# Reading a nanobody interface on a glutaredoxin domain

A glutamate on a strand of the target is the landmark of this site, with hydrophobic residues next along the chain and helices on either side. The target is a glutaredoxin domain-containing protein from asterids, and the binder is a nanobody, numbered sequentially. All structures and effects on binding described here are computed, and none has been measured.

Target: MVIVTRLVANKAVVIFSKSSCCICHSIRTLICSFGANPTVYELDEHPDGQLIERELKALGCKPCIPSVFIGQELIGGANEIMSMHLRGHLVPMLIKERAIWL

Starting nanobody: QVQLQESGGGLEQAGDSLRLSCAASGLTSSFYYLGWFRQAPGKEREFVAYISTRRGTTYYTNSVKGRFTISRDNAKNTVYLQMNSLKPEDTAVYYCARAASYPYDDDDKAFDYWGQGTQVTVSS

A model of the two together, with the target as the first chain:
């Protein structure tokens, strides 16, 4: 997990995405709507995109996009983010990890 | 081939303490959660606690808050469940489990690898 570990280091929110993925853009938009500024890697445009996909799959990400890390912890994909939001946990976690203030 | 091995179960008196251990092997990632579940005879398996590997963030089911503590030793790839103030209701087989993604405390869908379990029996 060398590349994924490096890409998420020292970042409050990281989203692994593809430019062609509508669900990925919806998740990015949701997180941005709370004032977060996620670091987004578009794997279809990234020189190491295939290797990153292999690492995400080895983590158990099914599908491998979107994959969302908050505070360098793997949260999961679209289902996990939506579940966390609907239960009222997403915004508090973004605050806790200093991805947003207030 | 992720493998999880529980140990430390046994027979205790109500009010006593017991520490469970779970040794993990075959983990090639630093992005996972380790947790404990338990299953009493004739009941559904229930969530007890989990801990994140990178930040050590912990979560507990309500019935064990204040009595049980989950902790980890990353050098040994081992997670512990310190069980204090044991009650007869804590009698169960305790399972160690691994999740790749953020688990919720409502069911076990996030957990993809399981140990064989260790029996904890608490007499009154």
């Amino acid at each position: 997990m060398v590349i994924v570990t490096r890409l998420v280091a020292n970042k409050a929110v990281v989203i692994f995405s593809k430019s062609s993925c509508c669900i990925c853009h919806s998740i990015r938009t949701l997180i941005c709507s709370f004032g977060a500024n996620p670091t987004v890697y578009e794997l279809d445009e990234h020189p190491d995109g295939q290797l990153i996909e292999r690492e995400l799959k080895a983590l158990g990400c099914k599908p491998c996009i979107p994959s969302v890390f908050i505070g360098q912890e793997l949260i999961g994909g679209a289902n996990e983010i939506m579940s966390m939001h609907l239960r009222g946990h997403l915004v508090p976690m973004l605050i806790k990890e200093r991805a947003i203030w207030l | 081939q992720v493998q999880l091995q529980e140990s430390g179960g046994g027979l205790e008196q109500a009010g006593d303490s017991l520490r469970l251990s779970c040794a993990a092997s075959g983990l090639t990632s630093s992005f996972y959660y380790l947790g404990w579940f338990r299953q009493a005879p004739g009941k559904e398996r229930e969530f007890v606690a989990y801990i994140s590997t990178r930040r050590g963030t912990t979560y507990y089911t309500n019935s064990v808050k204040g009595r049980f503590t989950i902790s980890r030793d990353n050098a040994k790839n081992t997670v512990y469940l310190q069980m204090n103030s044991l009650k007869p209701e804590d009698t169960a087989v305790y399972y160690c489990a691994r999740a790749a993604s953020y688990p919720y405390d409502d069911d076990d869908k996030a957990f993809d690898y399981w140990g064989q379990g260790t029996q904890v029996t608490v007499s009154s």

That glutamate is the target's Glu73, which hydrogen-bonds to the binder's Ser52 and Arg55 in CDR2. In CDR1, Phe31 rests on the target's Val4, Thr5, Val8, Leu59 and Phe69, while Tyr33 bonds to the backbone of target Leu74. From CDR3, Tyr102 lies against target Ile75, Met84 and Met93, and Tyr104 against the helix bearing Glu80 and Arg87. Each mutant is built on, and compared with, the best design so far.

## The acidic edge and the loops around it

Lysine in place of Arg55 is expected to leave affinity about the same. It keeps the backbone hydrogen bond to the target's Glu73 and the salt bridge to Glu97, suggesting that either positive side chain suits this acidic edge. Arginine stays.

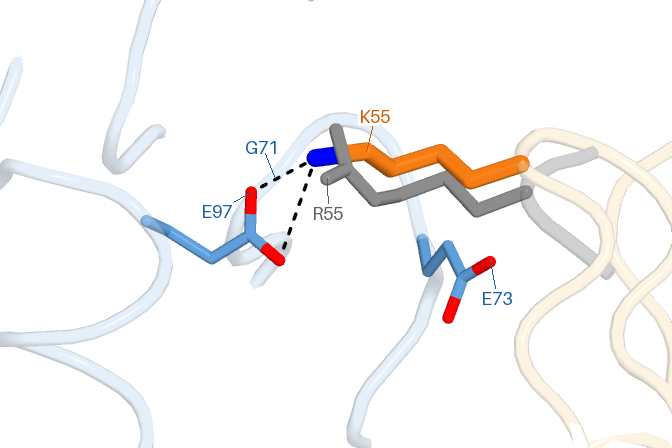
Lysine in place of Arg55 near Gly71, Glu73 and Glu97, with the old side chain gray, the new one orange and target residues blue. Here and below, any dashes link polar atoms that lie close in one sampled model; the text goes by what most predictions agree on, which may be fewer bonds.

Leucine in place of Ala110, in CDR3, is computed to be neutral and is not kept. Neither residue makes lasting contact with the target.

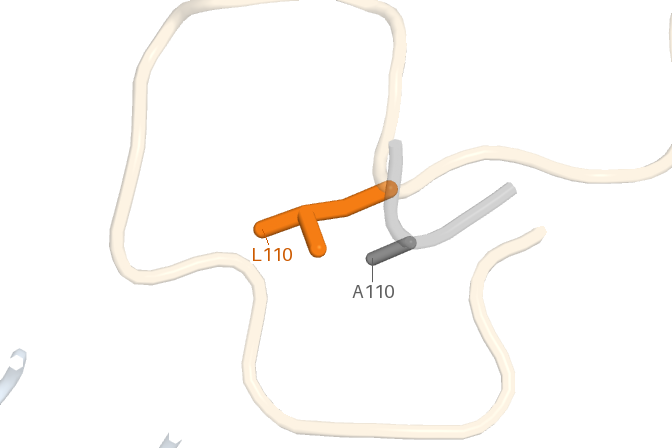
Leucine in place of Ala110, with no target residue near enough to draw.

Arginine in place of Phe31, glutamate in place of Tyr102 and leucine in place of Tyr104 are together expected to reduce affinity greatly. The mutant cannot be placed reliably on the target. Three interface rings disappear, and two charges arrive where largely nonpolar surfaces met, but the blame cannot be divided.

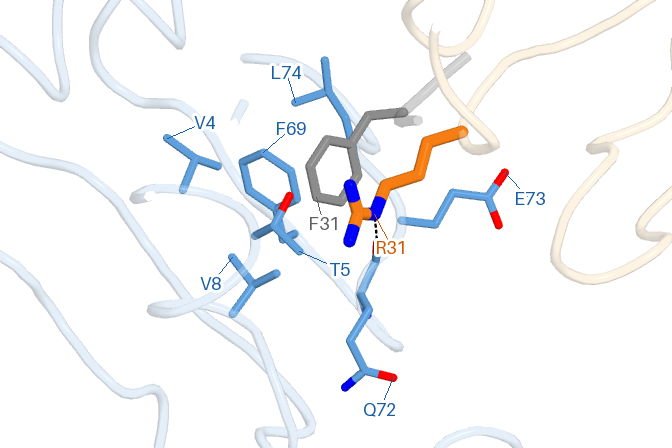
Arginine in place of Phe31, near the target's Val4, Thr5, Val8 and Phe69.

Histidine in place of Ser101, in CDR3, leaves predicted affinity essentially unchanged. Serine only grazes the target's Leu74, Ile75, Gly76 and Glu80. Histidine settles against Glu80, evidently too little to matter, and serine remains.

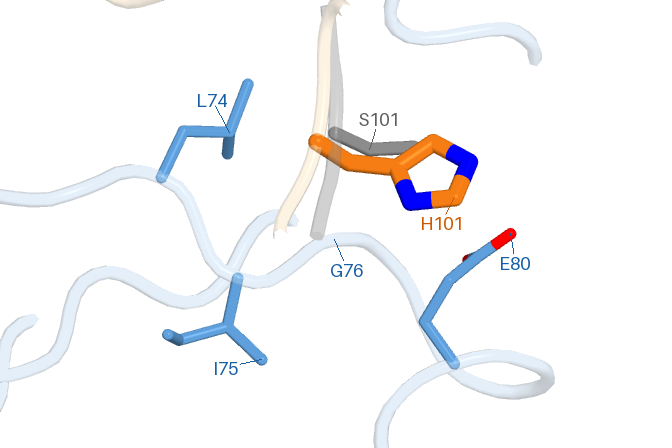
Histidine in place of Ser101, beside the target's Leu74, Ile75, Gly76 and Glu80.

Proline in place of Ala100, also in CDR3, is computed to make little difference. Like alanine, it skims the target's Leu59 and Leu74, and it also brushes Gly60. The binder's Ser101 now leans on Leu74, but the substitution is not retained.

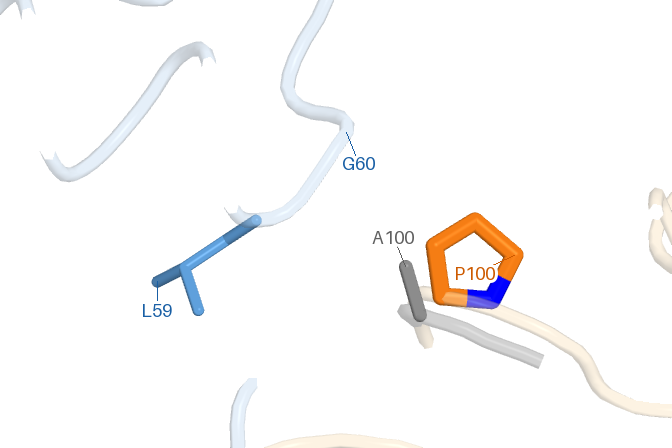
Proline in place of Ala100, near the target's Leu59 and Gly60.

## Along the target's strand

Tryptophan in place of Tyr33 is computed to be strongly unfavorable. Tyrosine's hydroxyl reaches the backbone of the target's Leu74, whereas the mutant has no dependable binding arrangement. The larger ring probably cannot present a hydrogen-bonding group in the same spot.

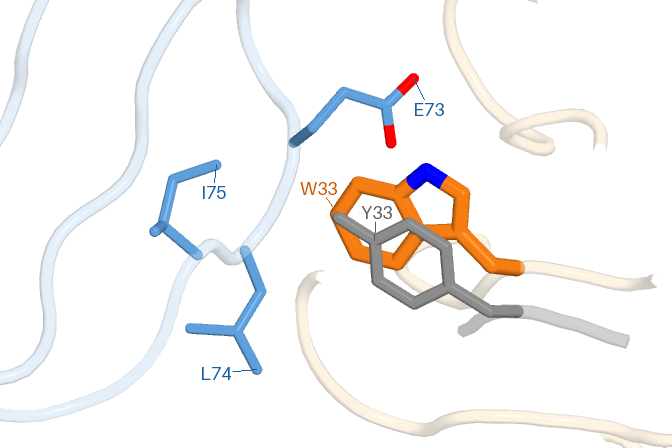
Tryptophan in place of Tyr33, beside the target's Glu73, Leu74 and Ile75.

Glycine in place of Arg54, in CDR2, is expected to reduce affinity, and the modelled complex becomes uncertain. Arginine has only glancing contact with the target's Thr5, Gln72 and Glu73, which hardly explains the loss. Glycine may loosen the loop, or the positive charge may help near Glu73.

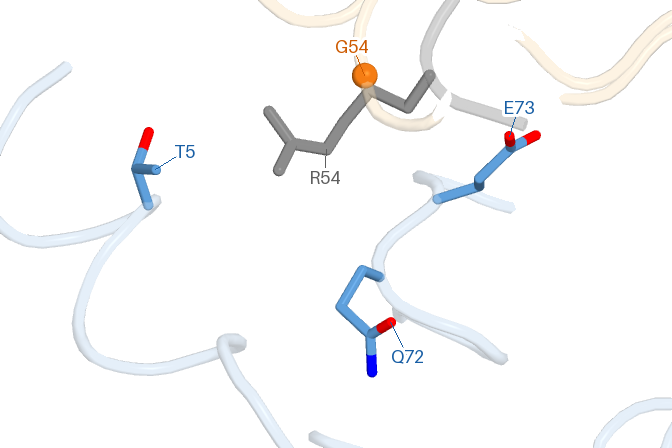
Glycine in place of Arg54, near the target's Thr5, Gln72 and Glu73.

With methionine in place of Tyr33, predicted affinity falls sharply and no trustworthy pose emerges. Methionine is flexible and has no hydroxyl to offer the target's Leu74 backbone. Taken with tryptophan, this suggests that hydrophobic bulk alone is insufficient here.

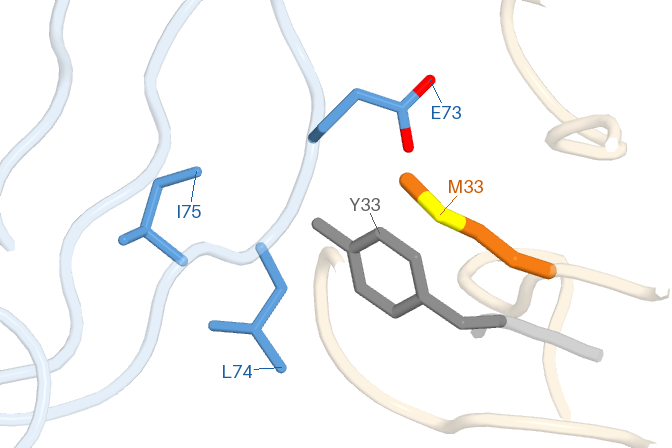
Methionine in place of Tyr33, beside the target's Glu73, Leu74 and Ile75.

Phenylalanine in place of Ser101 is expected to enhance affinity greatly. Where serine barely reached, the ring fits against the target's Gly60, Cys61, Leu74, Gly76 and Glu80, and the binder's Arg54 now rests against Glu73. Glycines leave backbone exposed, a surface that a flat nonpolar ring can plausibly cover better than the smaller, more polar histidine. This mutant becomes the best design so far.

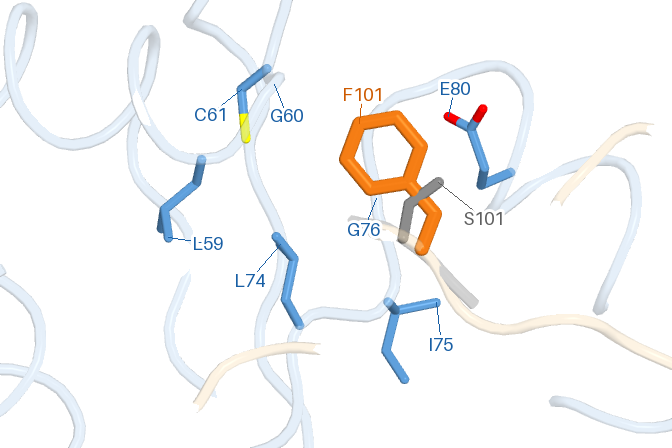
Phenylalanine in place of Ser101, among the target's Gly60, Cys61, Leu74, Gly76 and Glu80.

Valine in place of Arg54, leucine in place of Phe101 and glutamine in place of Tyr102 are jointly computed to be very unfavorable. The original residues span the target from Gln72 to Met93, and without them the pose is unresolved. Losing two adjacent rings is a likely cause, although no single substitution is isolated.

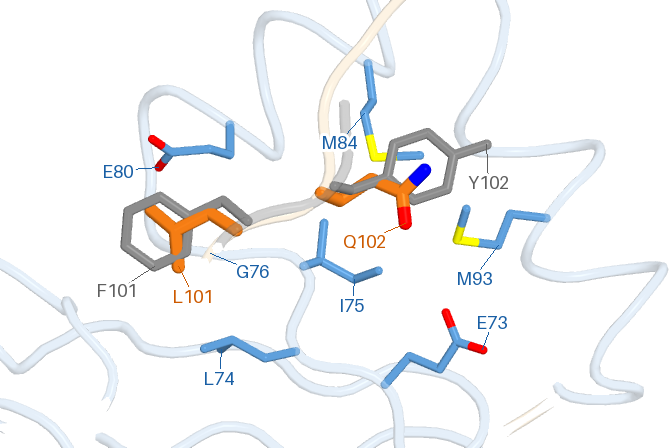
Leucine in place of Phe101 and glutamine in place of Tyr102, near the target's Leu74, Ile75, Glu80 and Met84.

## CDR3, from its outer positions to the methionine patch

Glutamate in place of Asp108 has no appreciable effect on predicted affinity. The charge is conserved and neither side chain steadily engages the target, so aspartate stays.

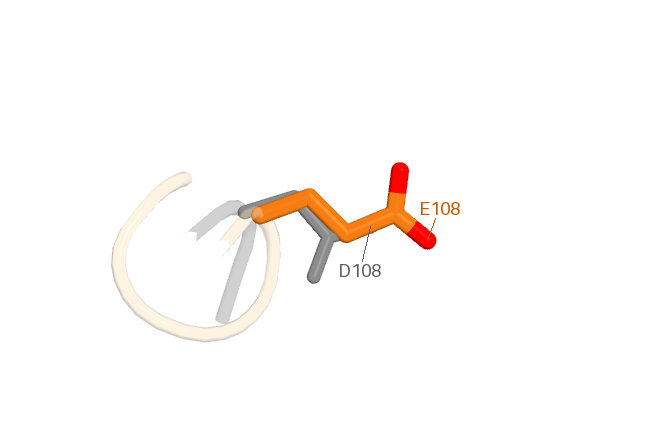
Glutamate in place of Asp108, with no target residue within drawing range.

Leucine in place of Ala110, now alongside Phe101, is computed to be favorable and joins the best design so far. The position still makes no stable target contact, so the interface offers no explanation. An effect on loop shape is conceivable. Since the same substitution was neutral earlier, its value may depend on the surrounding sequence.

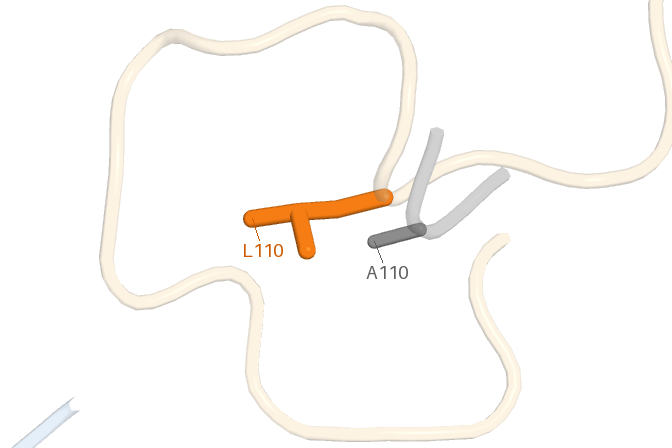
Leucine in place of Ala110, shown without target residues because none lies close.

Valine in place of Tyr102 is expected to reduce affinity. It still touches the target's Ile75 but loses Met84 and Met93, and its backbone hydrogen bond moves from Ile75 to Leu74. The binder's Arg54 also shifts away from Glu73 toward Gln72. Valine appears too short to cover the methionines.

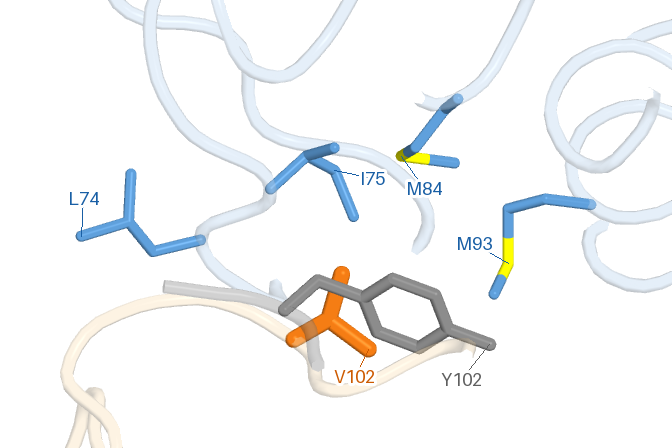
Valine in place of Tyr102, near the target's Leu74, Ile75, Met84 and Met93.

## CDR1 and its neighbors

Combining valine in place of Ser29, lysine in place of Ser52 and glutamate in place of Phe101 is expected to reduce affinity severely. No convincing complex results. Ser29 only skirts the target's Met1 and Leu59, but Ser52 supplies a hydrogen bond to Glu73, and glutamate at 101 would bring negative charge close to target Glu80. Either of those two changes could be costly.

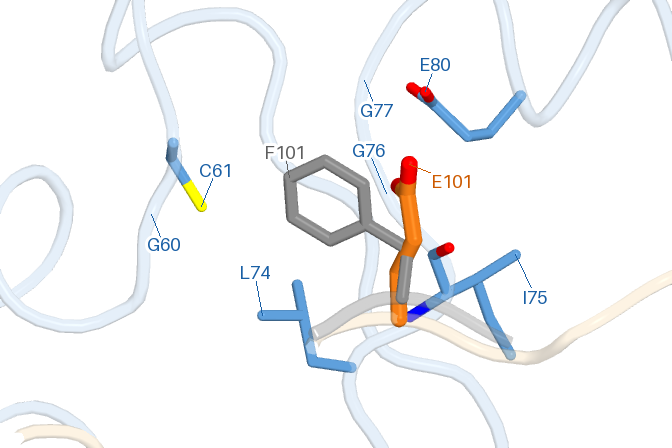
Glutamate in place of Phe101, laid onto the earlier design's pose near the target's Gly60, Leu74, Gly76 and Glu80.

Isoleucine in place of Phe31 is computed to be roughly neutral and is not adopted. Of phenylalanine's target partners, only Leu59 remains. The binder's Arg54 loses its packing against Glu73, and the backbone bonds from Arg55 to Glu73 and Tyr102 to Ile75 disappear. Meanwhile, Tyr33 and Tyr102 gain contact with Glu73, and Phe101 with Ile75, which may compensate.

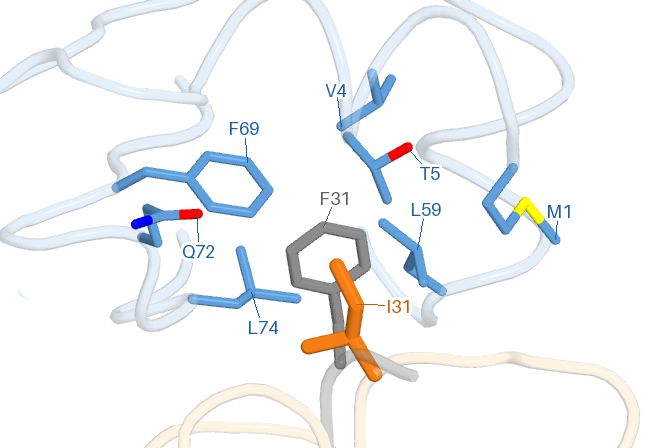
Isoleucine in place of Phe31, near the target's Val4, Thr5, Leu59 and Phe69.

Methionine in place of Tyr33, on this newer background, is again computed to be strongly unfavorable. The bond to the target's Leu74 gives way to a faint touch on Glu73. The binder's Arg54, Arg55 and Tyr102 lose the same contacts as in the preceding mutant, while Tyr102 gains Glu73 and Tyr104 gains His89. Because those losses were tolerable before, the missing tyrosine is the likelier cause.

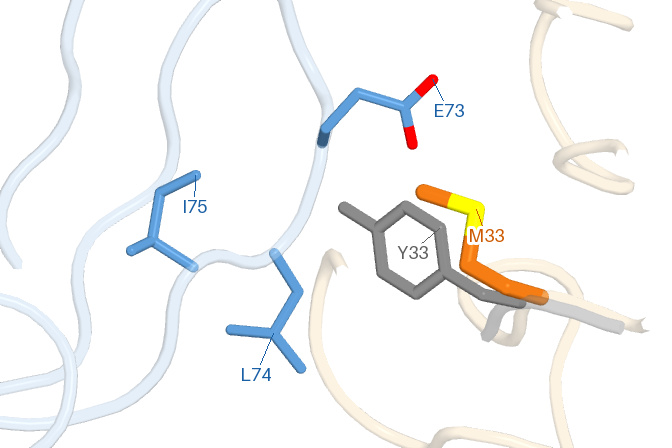
Methionine in place of Tyr33, next to the target's Glu73, Leu74 and Ile75.

Aspartate in place of Ser29, isoleucine in place of Phe101 and phenylalanine in place of Tyr102 together lower predicted affinity steeply. The binder's position becomes uncertain. Branched isoleucine may cover the target's glycines poorly, but the added charge or the missing hydroxyl could also contribute.

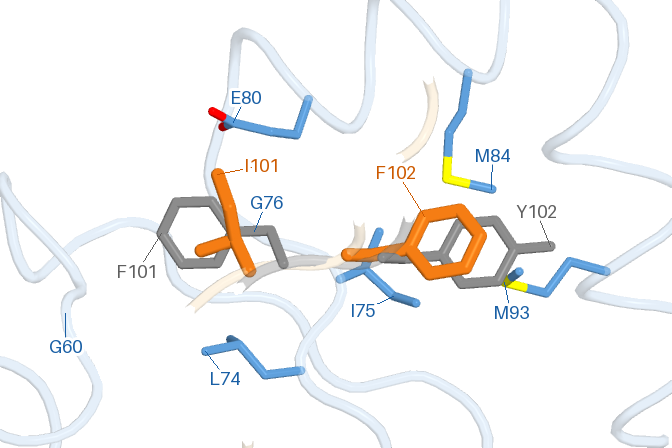
Isoleucine in place of Phe101 and phenylalanine in place of Tyr102, near the target's Gly60, Ile75, Gly76 and Met84.

Leucine in place of Ser29, serine in place of Thr57 and serine in place of Asp107 are together expected to enhance affinity, and all are kept. Position 29 loses its slight contact with the target's Met1 and Leu59. Position 57, in CDR2, still grazes Glu73 but no longer Lys96, and 107 remains without a steady partner. The binder's Arg54 also stops packing against Glu73. These contacts do not account for the gain, which belongs to the group.

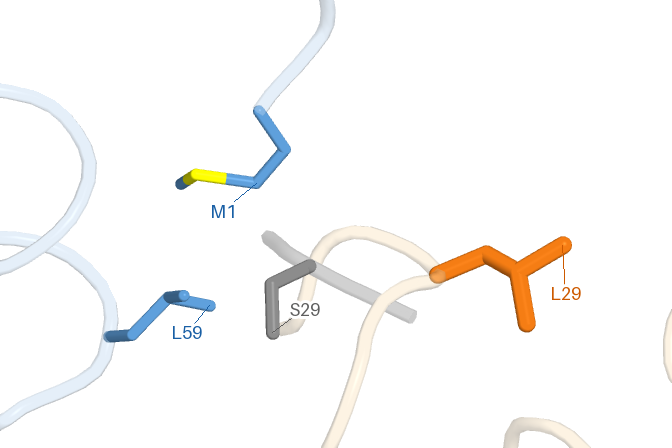
Leucine in place of Ser29, near the target's Met1 and Leu59.

## The whole interface

The best design overall carries Leu29, Ser57, Phe101, Ser107 and Leu110. Its interface is modelled with confidence, and its predicted affinity is far above that of the starting nanobody.

Final nanobody: QVQLQESGGGLEQAGDSLRLSCAASGLTLSFYYLGWFRQAPGKEREFVAYISTRRGSTYYTNSVKGRFTISRDNAKNTVYLQMNSLKPEDTAVYYCARAAFYPYDDSDKLFDYWGQGTQVTVSS

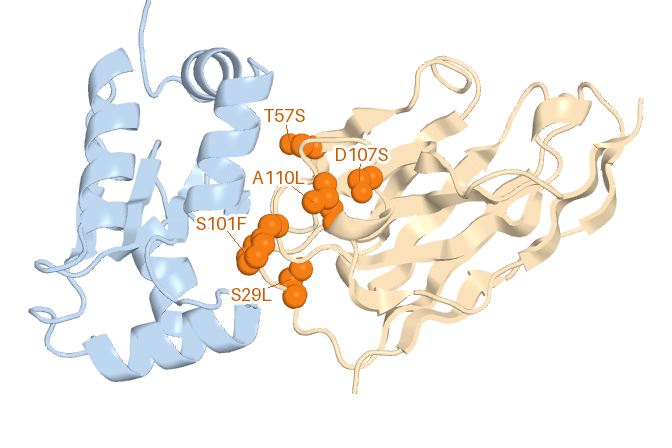
The final complex, with the target pale blue, the binder pale orange and side chains that differ from the start as orange spheres.

The predictions favor aromatic residues along the target's strand. These are tyrosine at binder position 33 to bond with the Leu74 backbone, phenylalanine at 101 to cover Gly60, Cys61 and Gly76, and tyrosine at 102 to reach Ile75, Met84 and Met93. Binder position 31 accepts phenylalanine or isoleucine against target Leu59.

Around the target's Gln72, Glu73 and Glu97, the favored design retains Ser52, Arg54 and a positive side chain at 55. Its Tyr104 and Asp105 meet target Arg87, although neither is tested alone. The predictions argue against tryptophan or methionine at 33, glycine at 54, valine at 102, and combinations that strip the rings from 101 and 102.